Target, a two-component system response regulator from Burkholderiales (possibly one domain of it): MRILYVEDNCELREAMGMLLESDERQVTVCATAEEALQHDAREPFDLVITDVTLPGMTGTDLARCLLGKHPARWLVLCSGYQFAQEGATALGPNVRALLKPFDMDELEMLLDEVEAGLQATRLS

Starting minibinder, 86 residues: SSKLRWVAKAMKVLRKGAKKKFEKLLSRLESILERFVDGEIDEEEAFRELDEMEEEEEEGEGEDEEERKRLIRMAKKFLYVLIVFQ

This is the structural model for those sequences.
């Protein structure tokens, strides 16, 4: 599974990129939504995880752009404040919200859901 | 519980990039992170212990000293994640 992780804080970006990596997950990190669009345009990611609050283009704006190209794209929007419960799923069928602070179990459950969804799509 | 899974993942990352000669160092780093998530020490104490470790072995040889510092600095980054996303 190819993951793009978008985080403007350098220390968090590096550490979270390493924590997301596994034999089954290849992680690319970037600092801005604009860089994320460039990376995805070269080769689409299976999952994009982004902070909502980013300098310049927001994570929500990034999500709209990515869904315009691939409406069933898997996206996780990370927020420090309660994102409206309906806001993430209103953007697309495979958009999820993750409220900070979150624990490993919440993240692992989302990653398992994404992987299962990607496998189901491959079978159809 | 779930915080210990974060520590286990962090230690897996650190061990994958480290020479086996650093296992004593890695075990000390693991203990600090585990004691922090268990609530035995707070964030100030955890950072203090990591800072003391970095200073203790500063006199080592070039490449091994740089790798030792890299591992300790990476452990500090993982501690920061545990504080922010706990």
């Amino acid at each position: 599974m190819r993951i793009l992780y978008v985080e403007d804080n350098c220390e968090l970006r590096e550490a979270m990129g390493m924590l997301l990596e596994s034999d089954e997950r290849q992680v690319t990190v970037c600092a801005t939504a604009e860089e994320a669009l460039q990376h995805d345009a070269r080769e689409p990611f299976d999952l994009v995880i982004t902070d909502v609050t980013l300098p310049g283009m927001t994570g929500t704006d990034l999500a709209r752009c990515l869904l315009g190209k691939h409406p069933a794209r898997w996206l996780v929007l990370c927020s420090g404040y309660q994102f409206a419960q309906e806001g993430a799923t209103a953007l697309g069928p495979n958009v999820r919200a993750l409220l900070k602070p979150f624990d490993m179990d919440e993240l692992e459950m989302l990653l398992d859901e994404v992987e299962a969804g990607l496998q189901a799509t491959r079978l159809s | 519980s779930s915080k210990l899974r974060w520590v286990a993942k962090a230690m897996k990352v650190l061990r994958k990039g480290a020479k086996k000669k650093f296992e004593k160092l890695l075990s000390r780093l693991e203990s600090i992170l585990e004691r922090f998530v268990d609530g035995e020490i707070d964030e100030e104490e955890a950072f203090r212990e990591l800072d003391e470790m970095e200073e203790e072995e500063e006199e080592g040889e070039g490449e091994d000293e740089e790798e030792r510092k890299r591992l300790i600095r990476m452990a500090k980054k993982f501690l920061y994640v545990l504080i922010v996303f706990q």

The site on the target combines a helix bearing Glu11, Leu12, Glu14, Ala15, Met16, Met18 and Leu19 with the stretch from Lys100 to Leu107. It is largely hydrophobic, with several acidic side chains. The starting binder meets it with helix 1 (Ser2, Arg5, Trp6, Lys9, Val13) and helix 4 (Met74, Lys77, Phe78, Tyr80, Val81, Val84, Phe85).

All structures and binding outcomes here are computed predictions, not assay results. Each mutant is made by editing the reference, meaning the best binder so far.

## Mutant 1

Problem: What does methionine in place of Phe85 do to the starting binder?

Solution: Predicted binding is stronger, and this mutant becomes the reference. Phe85 lies against target Leu12, Met16, Lys100 and Phe102, while methionine keeps only Phe102. A flexible chain may fit more easily than a ring, though the contacts alone do not explain the gain.

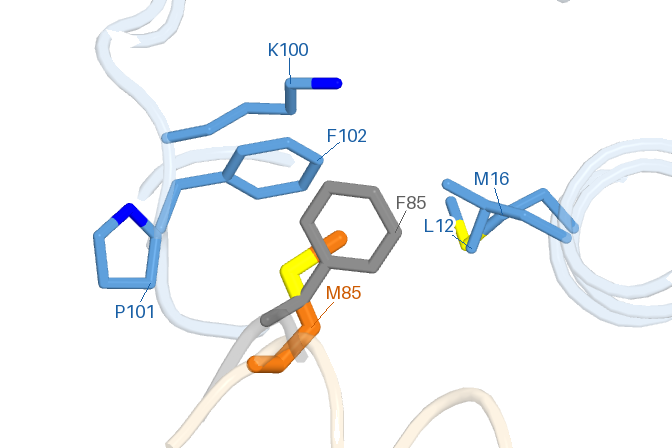
Methionine (orange) in place of Phe85 (gray), with target Leu12, Met16, Lys100 and Phe102 (blue). Throughout, dashed lines are the polar contacts of just the one model drawn; some don't hold up in repeat predictions, and the text doesn't count them.

## Mutant 2

Problem: How does isoleucine in place of Tyr80 fare?

Solution: The calculation favors it, and it is kept. Tyrosine touches target Glu11 and Leu12, isoleucine only Glu11. A smaller aliphatic side chain may suit this spot better.

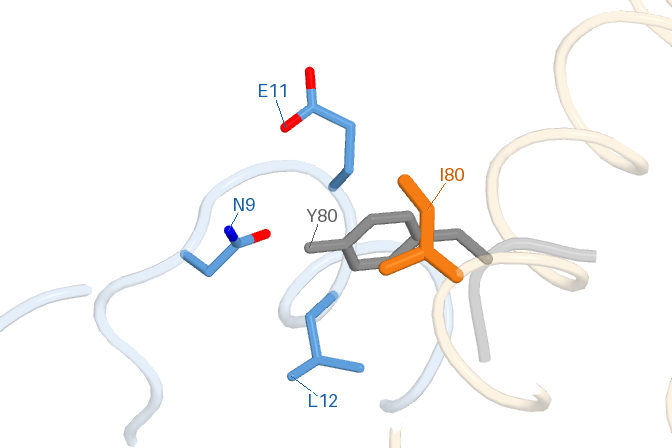
Isoleucine in place of Tyr80, with target Asn9, Glu11 and Leu12.

## Mutant 3

Problem: What follows from phenylalanine in place of Trp6 and tryptophan in place of Phe78?

Solution: Predicted binding is far weaker, so the reference stands. Trp6 nestles among target Met16, Leu19 and Phe102 to Met104, hydrogen-bonding to the Phe102 backbone, while Phe78 covers target Ala15, Met18 and Leu19. The mutant cannot be placed reliably. Phenylalanine lacks the indole NH, and a larger ring at 78 may crowd, so either edit could be responsible.

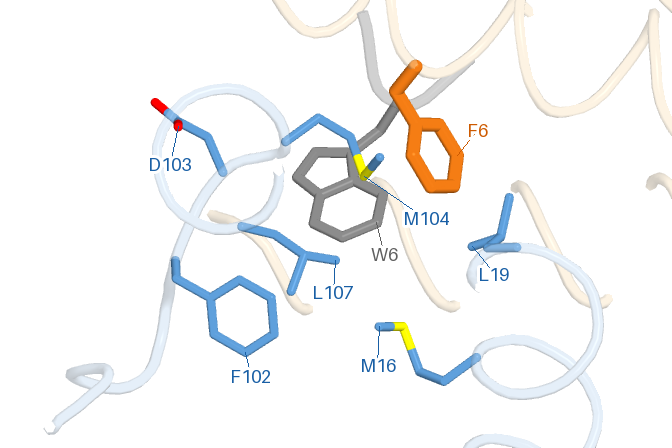
Phenylalanine in place of Trp6, with target Met16, Leu19, Phe102 and Met104.

## Mutant 4

Problem: What is the effect of arginine in place of Met74 and leucine in place of Lys77?

Solution: The predicted effect is positive, and both edits carry forward. Arg74 retains the contact with target Met18. Leu77 still rests on target Glu11 and Glu14 but gives up lysine's salt bridge to Glu14, which binder Arg73 now supplies. Neither edit can be credited alone.

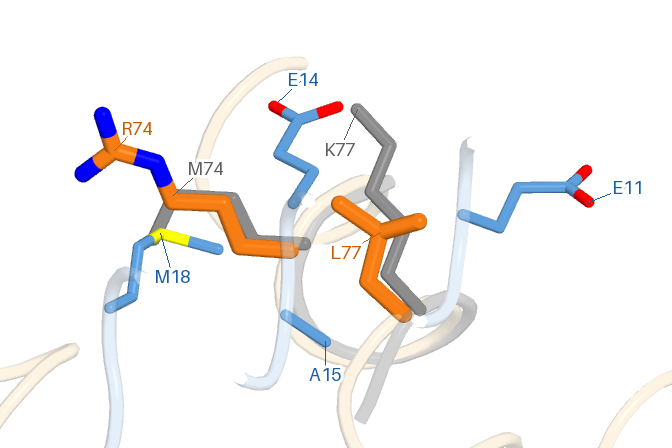
Arginine in place of Met74 and leucine in place of Lys77, with target Glu11, Glu14 and Met18.

## Mutant 5

Problem: How do phenylalanine in place of Val13 and methionine in place of Gln86 fare?

Solution: The pair is strongly disfavored by the calculation and is dropped. Phe13 still meets target Met18, Met86 reaches target Phe102, and binder Met85 gains target Met16. However, binder Trp6 loses target Phe102 and Asp103, and binder Arg5 loses target Met104, suggesting that helix 1 is displaced.

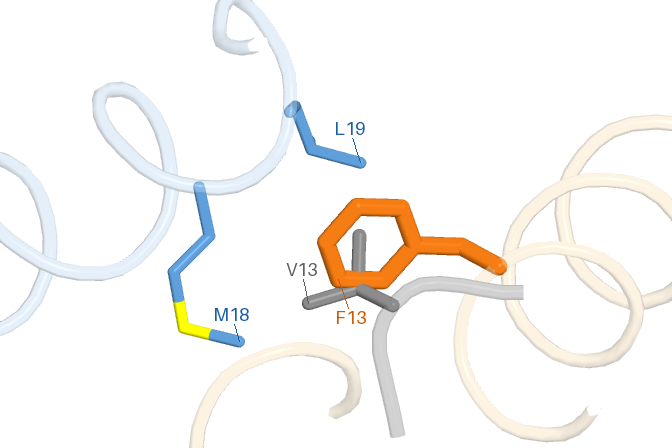
Phenylalanine in place of Val13, with target Met18 and Leu19.

## Mutant 6

Problem: What happens with leucine in place of Met85 and asparagine in place of Gln86?

Solution: Predicted binding is weaker, and neither edit is kept. Leu85 adds target Leu12, Met16 and Lys100, plus a backbone hydrogen bond with target Phe102. Asn86, like glutamine, only grazes the target, and binder Arg5 loses target Met104. Broader contact does not ensure a better prediction.

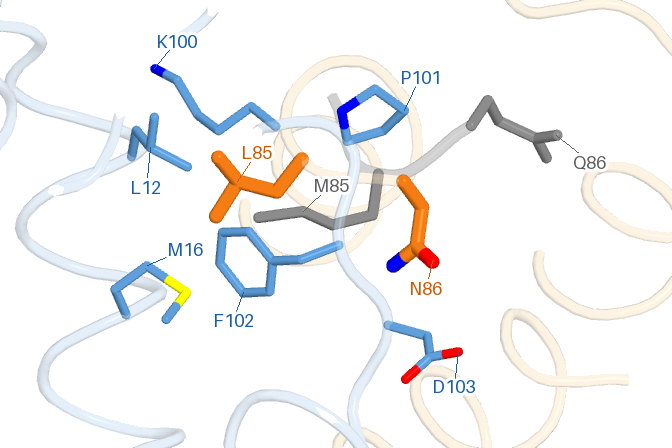
Leucine in place of Met85 and asparagine in place of Gln86, with target Leu12, Met16 and Lys100 to Asp103.

## Mutant 7

Problem: What comes of methionine in place of Leu77 and valine in place of Phe78?

Solution: The predicted effect is strongly negative, leaving the reference unchanged. No dependable bound arrangement emerges. Valine may be too short to cover target Ala15, Met18 and Leu19 as Phe78 does, but the edit beside target Glu11 and Glu14 could also contribute.

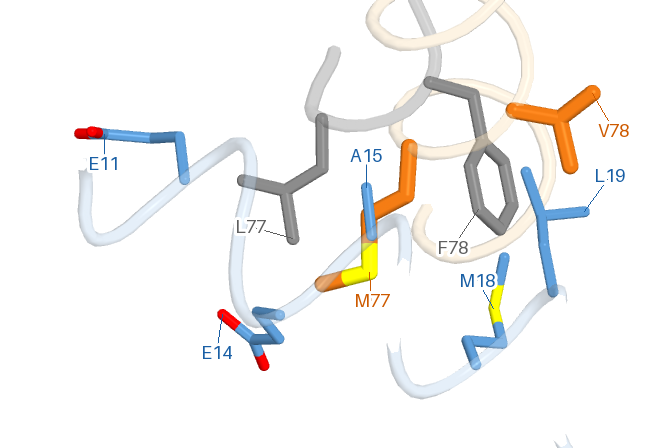
Methionine in place of Leu77 and valine in place of Phe78, with target Glu14, Ala15, Met18 and Leu19.

## Mutant 8

Problem: What does valine in place of Ile72 do?

Solution: Predicted binding is essentially unchanged, and the reference stays. Neither side chain consistently touches the target. Binder Arg5 loses target Met104 and binder Arg73 its salt bridge to target Glu14, so those contacts appear dispensable here.

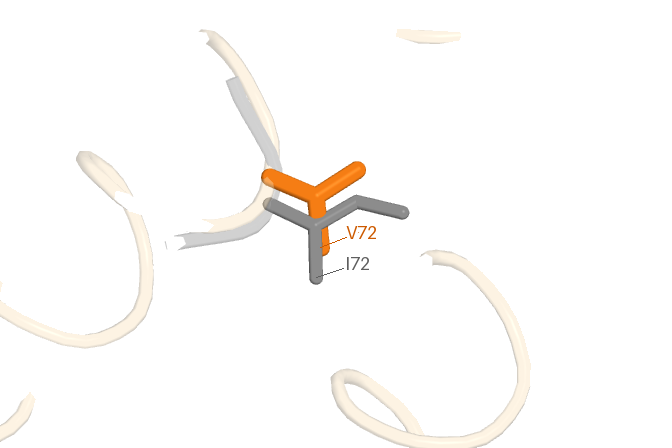
Valine in place of Ile72, with no target residue near enough to draw.

## Mutant 9

Problem: How do lysine in place of Arg74 and tyrosine in place of Leu77 fare?

Solution: The calculation heavily disfavors them, and both are discarded. The old residues lie on target Met18, Glu11 and Glu14; the new complex is too uncertain to read. Since lysine preserves the charge, tyrosine's bulk is a plausible but unproven cause.

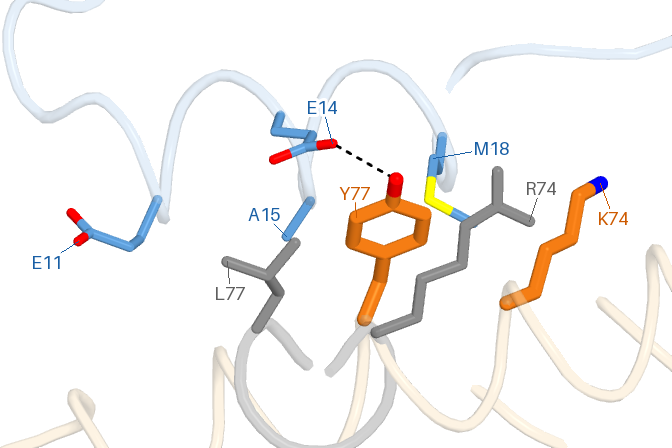
Lysine in place of Arg74 and tyrosine in place of Leu77, with target Glu11, Glu14 and Met18.

## Mutant 10

Problem: What is the effect of tyrosine in place of Ile80?

Solution: Predicted binding is much weaker, so Ile80 remains. Isoleucine touches only target Glu11, whereas tyrosine adds target Leu12 and Asn9, hydrogen-bonding to the latter. These contacts do not explain the loss, but the preference agrees with mutant 2.

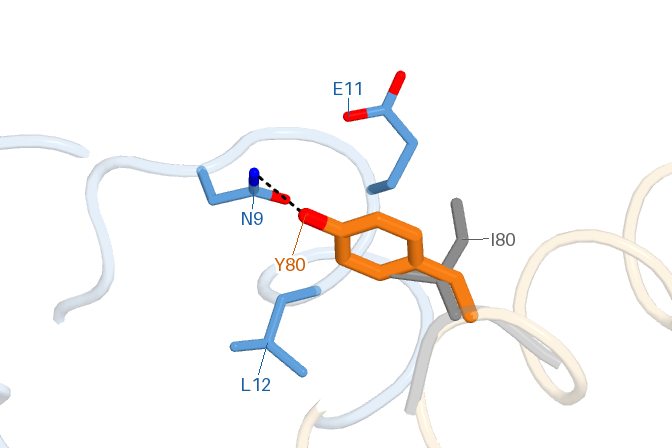
Tyrosine in place of Ile80, with target Asn9, Glu11 and Leu12.

## Mutant 11

Problem: What follows from tyrosine in place of Trp6 and valine in place of Ala10?

Solution: A large negative effect is predicted, and the reference holds. Tyr6 keeps only target Leu19 and Met104 and lacks the backbone hydrogen bond, while position 10 still just brushes Leu19. Binder Arg5, Val13 and Val81 also lose contacts, although binder Lys9 gains a salt bridge to target Glu108. The smaller ring probably underfills tryptophan's pocket.

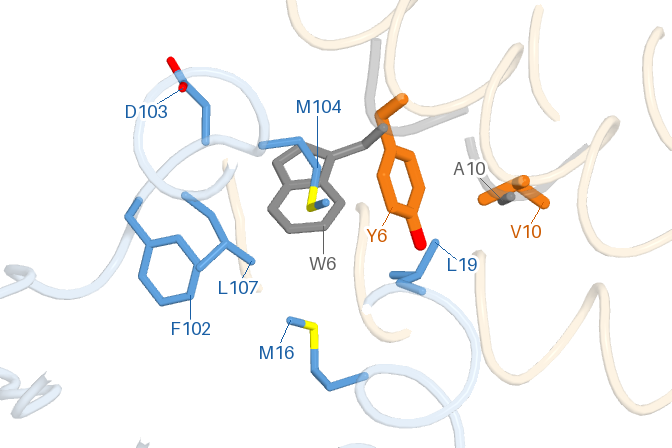
Tyrosine in place of Trp6 and valine in place of Ala10, with target Met16, Leu19, Phe102 and Met104.

## Mutant 12

Problem: What happens with leucine in place of Lys3 and alanine in place of Val37?

Solution: Predicted binding is stronger, making this the reference. Neither position has lasting contact with the target before or after, and binder Arg5 loses target Met104, so the contacts offer no explanation. Both new residues suit helices and might steady the binder's fold.

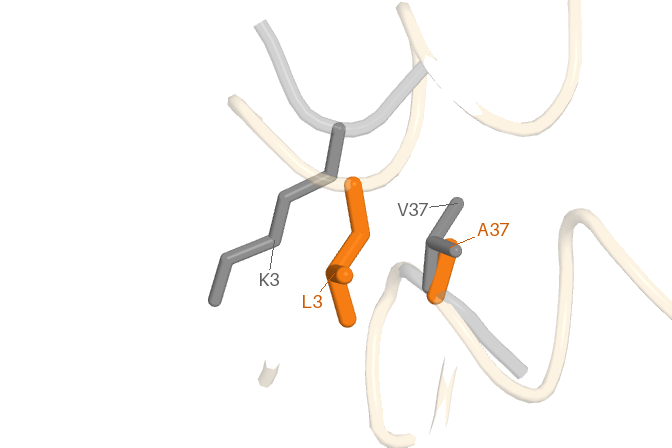
Leucine in place of Lys3 and alanine in place of Val37, with no target residue in range.

## Mutant 13

Problem: How does tyrosine in place of Val13 fare?

Solution: It is sharply disfavored by the calculation, and Val13 stays. Valine sits against target Met18, whereas tyrosine leaves it and merely skims target Glu108. The salt bridge from binder Arg73 to target Glu14 also disappears. Together with mutant 5, this suggests too little room for an aromatic ring.

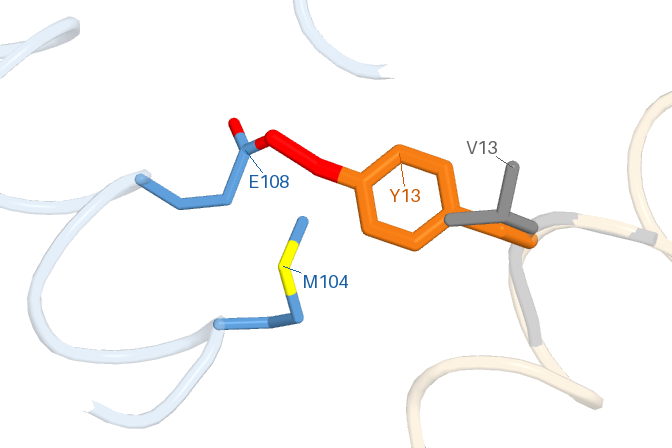
Tyrosine in place of Val13, with the old binder overlaid on the new pose, beside target Met104 and Glu108.

## Mutant 14

Problem: What comes of alanine in place of Leu26 and asparagine in place of Gln86?

Solution: The predicted effect is about neutral, and neither edit is adopted. Position 26 makes no regular target contact, position 86 still grazes target Pro101, and binder Phe78 loses target Ala15. Tolerance of Asn86 here hints that Leu85 causes the decline in mutant 6.

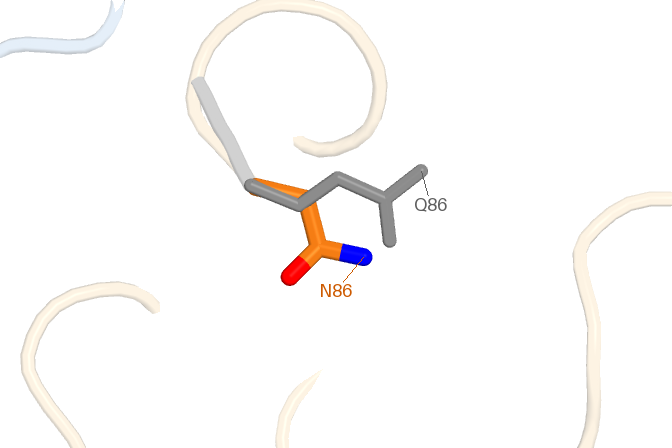
Asparagine in place of Gln86, with no target residue near enough to draw.

## Mutant 15

Problem: What do tryptophan in place of Ala10 and alanine in place of Leu77 do?

Solution: Predicted binding is far weaker, and both are set aside. No trustworthy complex is found. Tryptophan may crowd target Leu19, which Ala10 only brushes, while alanine at 77 offers target Glu11 and Glu14 less surface than leucine does.

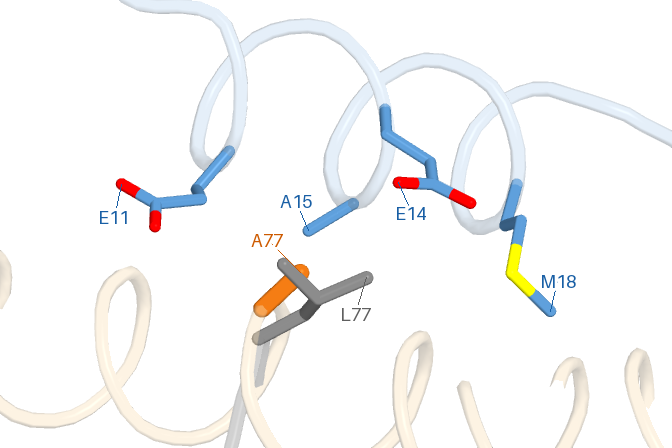
Alanine in place of Leu77, with target Glu11, Glu14, Ala15 and Met18.

## Mutant 16

Problem: How do phenylalanine in place of Trp6 and lysine in place of Leu77 fare?

Solution: The calculation strongly disfavors the pair, so the reference is retained. Trp6 reaches target Leu107 as well as its earlier partners, and Leu77 lies on target Glu11 and Glu14, but the mutant's placement is uncertain. Lys77 is compatible with the starting interface, so suspicion falls mainly on Phe6.

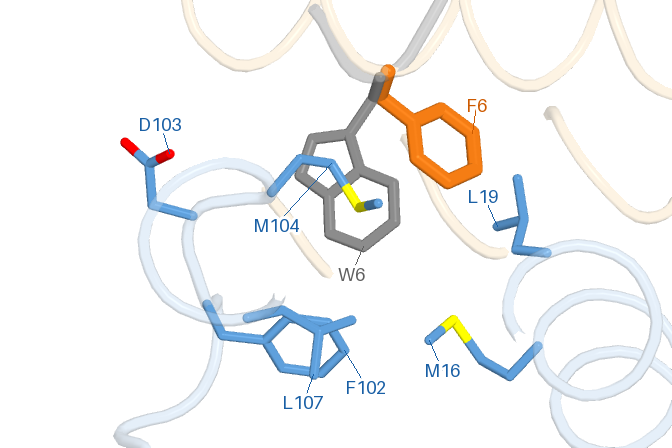
Phenylalanine in place of Trp6, with target Met16, Leu19, Phe102 and Leu107.

## Mutant 17

Problem: What is the effect of phenylalanine in place of Trp6 and arginine in place of Lys9?

Solution: The predicted effect is large and negative, and neither edit is kept. Phe6 holds only target Leu19 and Met104, without tryptophan's hydrogen bond. Arg9 trades lysine's packing on those two residues for a hydrogen bond to the Leu19 backbone and a salt bridge to target Glu108. Binder Val81 and Met85 lose contacts too. The new polar links apparently cannot replace the lost packing.

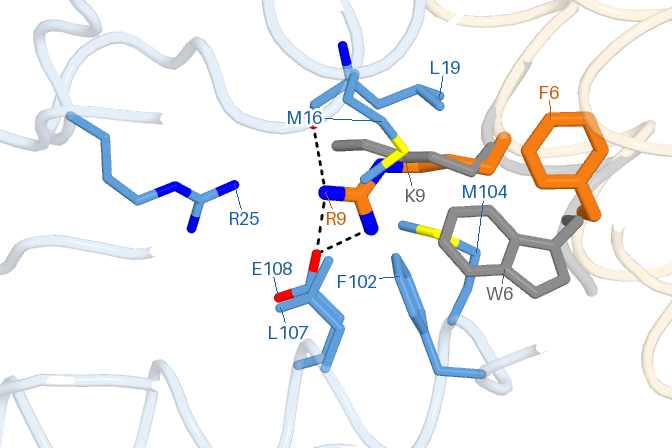
Phenylalanine in place of Trp6 and arginine in place of Lys9, with target Leu19, Phe102, Met104 and Glu108.

## The resulting design

The best design overall is mutant 12: SSLLRWVAKAMKVLRKGAKKKFEKLLSRLESILERFADGEIDEEEAFRELDEMEEEEEEGEGEDEEERKRLIRRAKLFLIVLIVMQ

It carries Leu3, Ala37, Arg74, Leu77, Ile80 and Met85. Its predicted binding is far stronger than the starting binder's, and its interface is modelled with confidence.

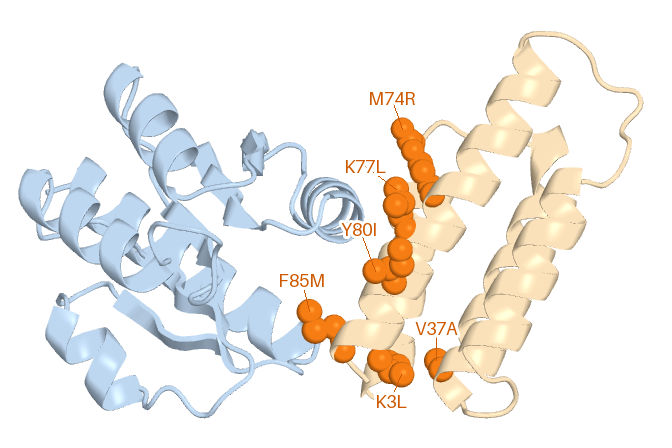
The final complex, with the target pale blue, the binder pale orange and side chains that differ from the start as orange spheres.

## What this target wants

On binder helix 1, the predictions favor tryptophan at 6, spanning the hydrophobic patch around target Met16, Leu19 and Met104 and hydrogen-bonding to the target's Phe102 backbone. Every mutant replacing it fares far worse, though each carries a second edit. A compact valine suits position 13, against target Met18.

On binder helix 4, the favored design keeps hydrophobic Phe78 and Val81 against the target helix, with nonaromatic Leu77, Ile80 and Met85 alongside and Arg74 on target Met18. Around this core, binder Arg5, Lys16 and Arg73 pair with target Asp105, Asp23 and Glu14, respectively.

The predictions argue against tyrosine at 13 or 80 and, less directly, against smaller rings at 6, phenylalanine at 13, leucine at 85 or resizing Phe78. They favor preserving the hydrophobic core's fit over simply adding contacts.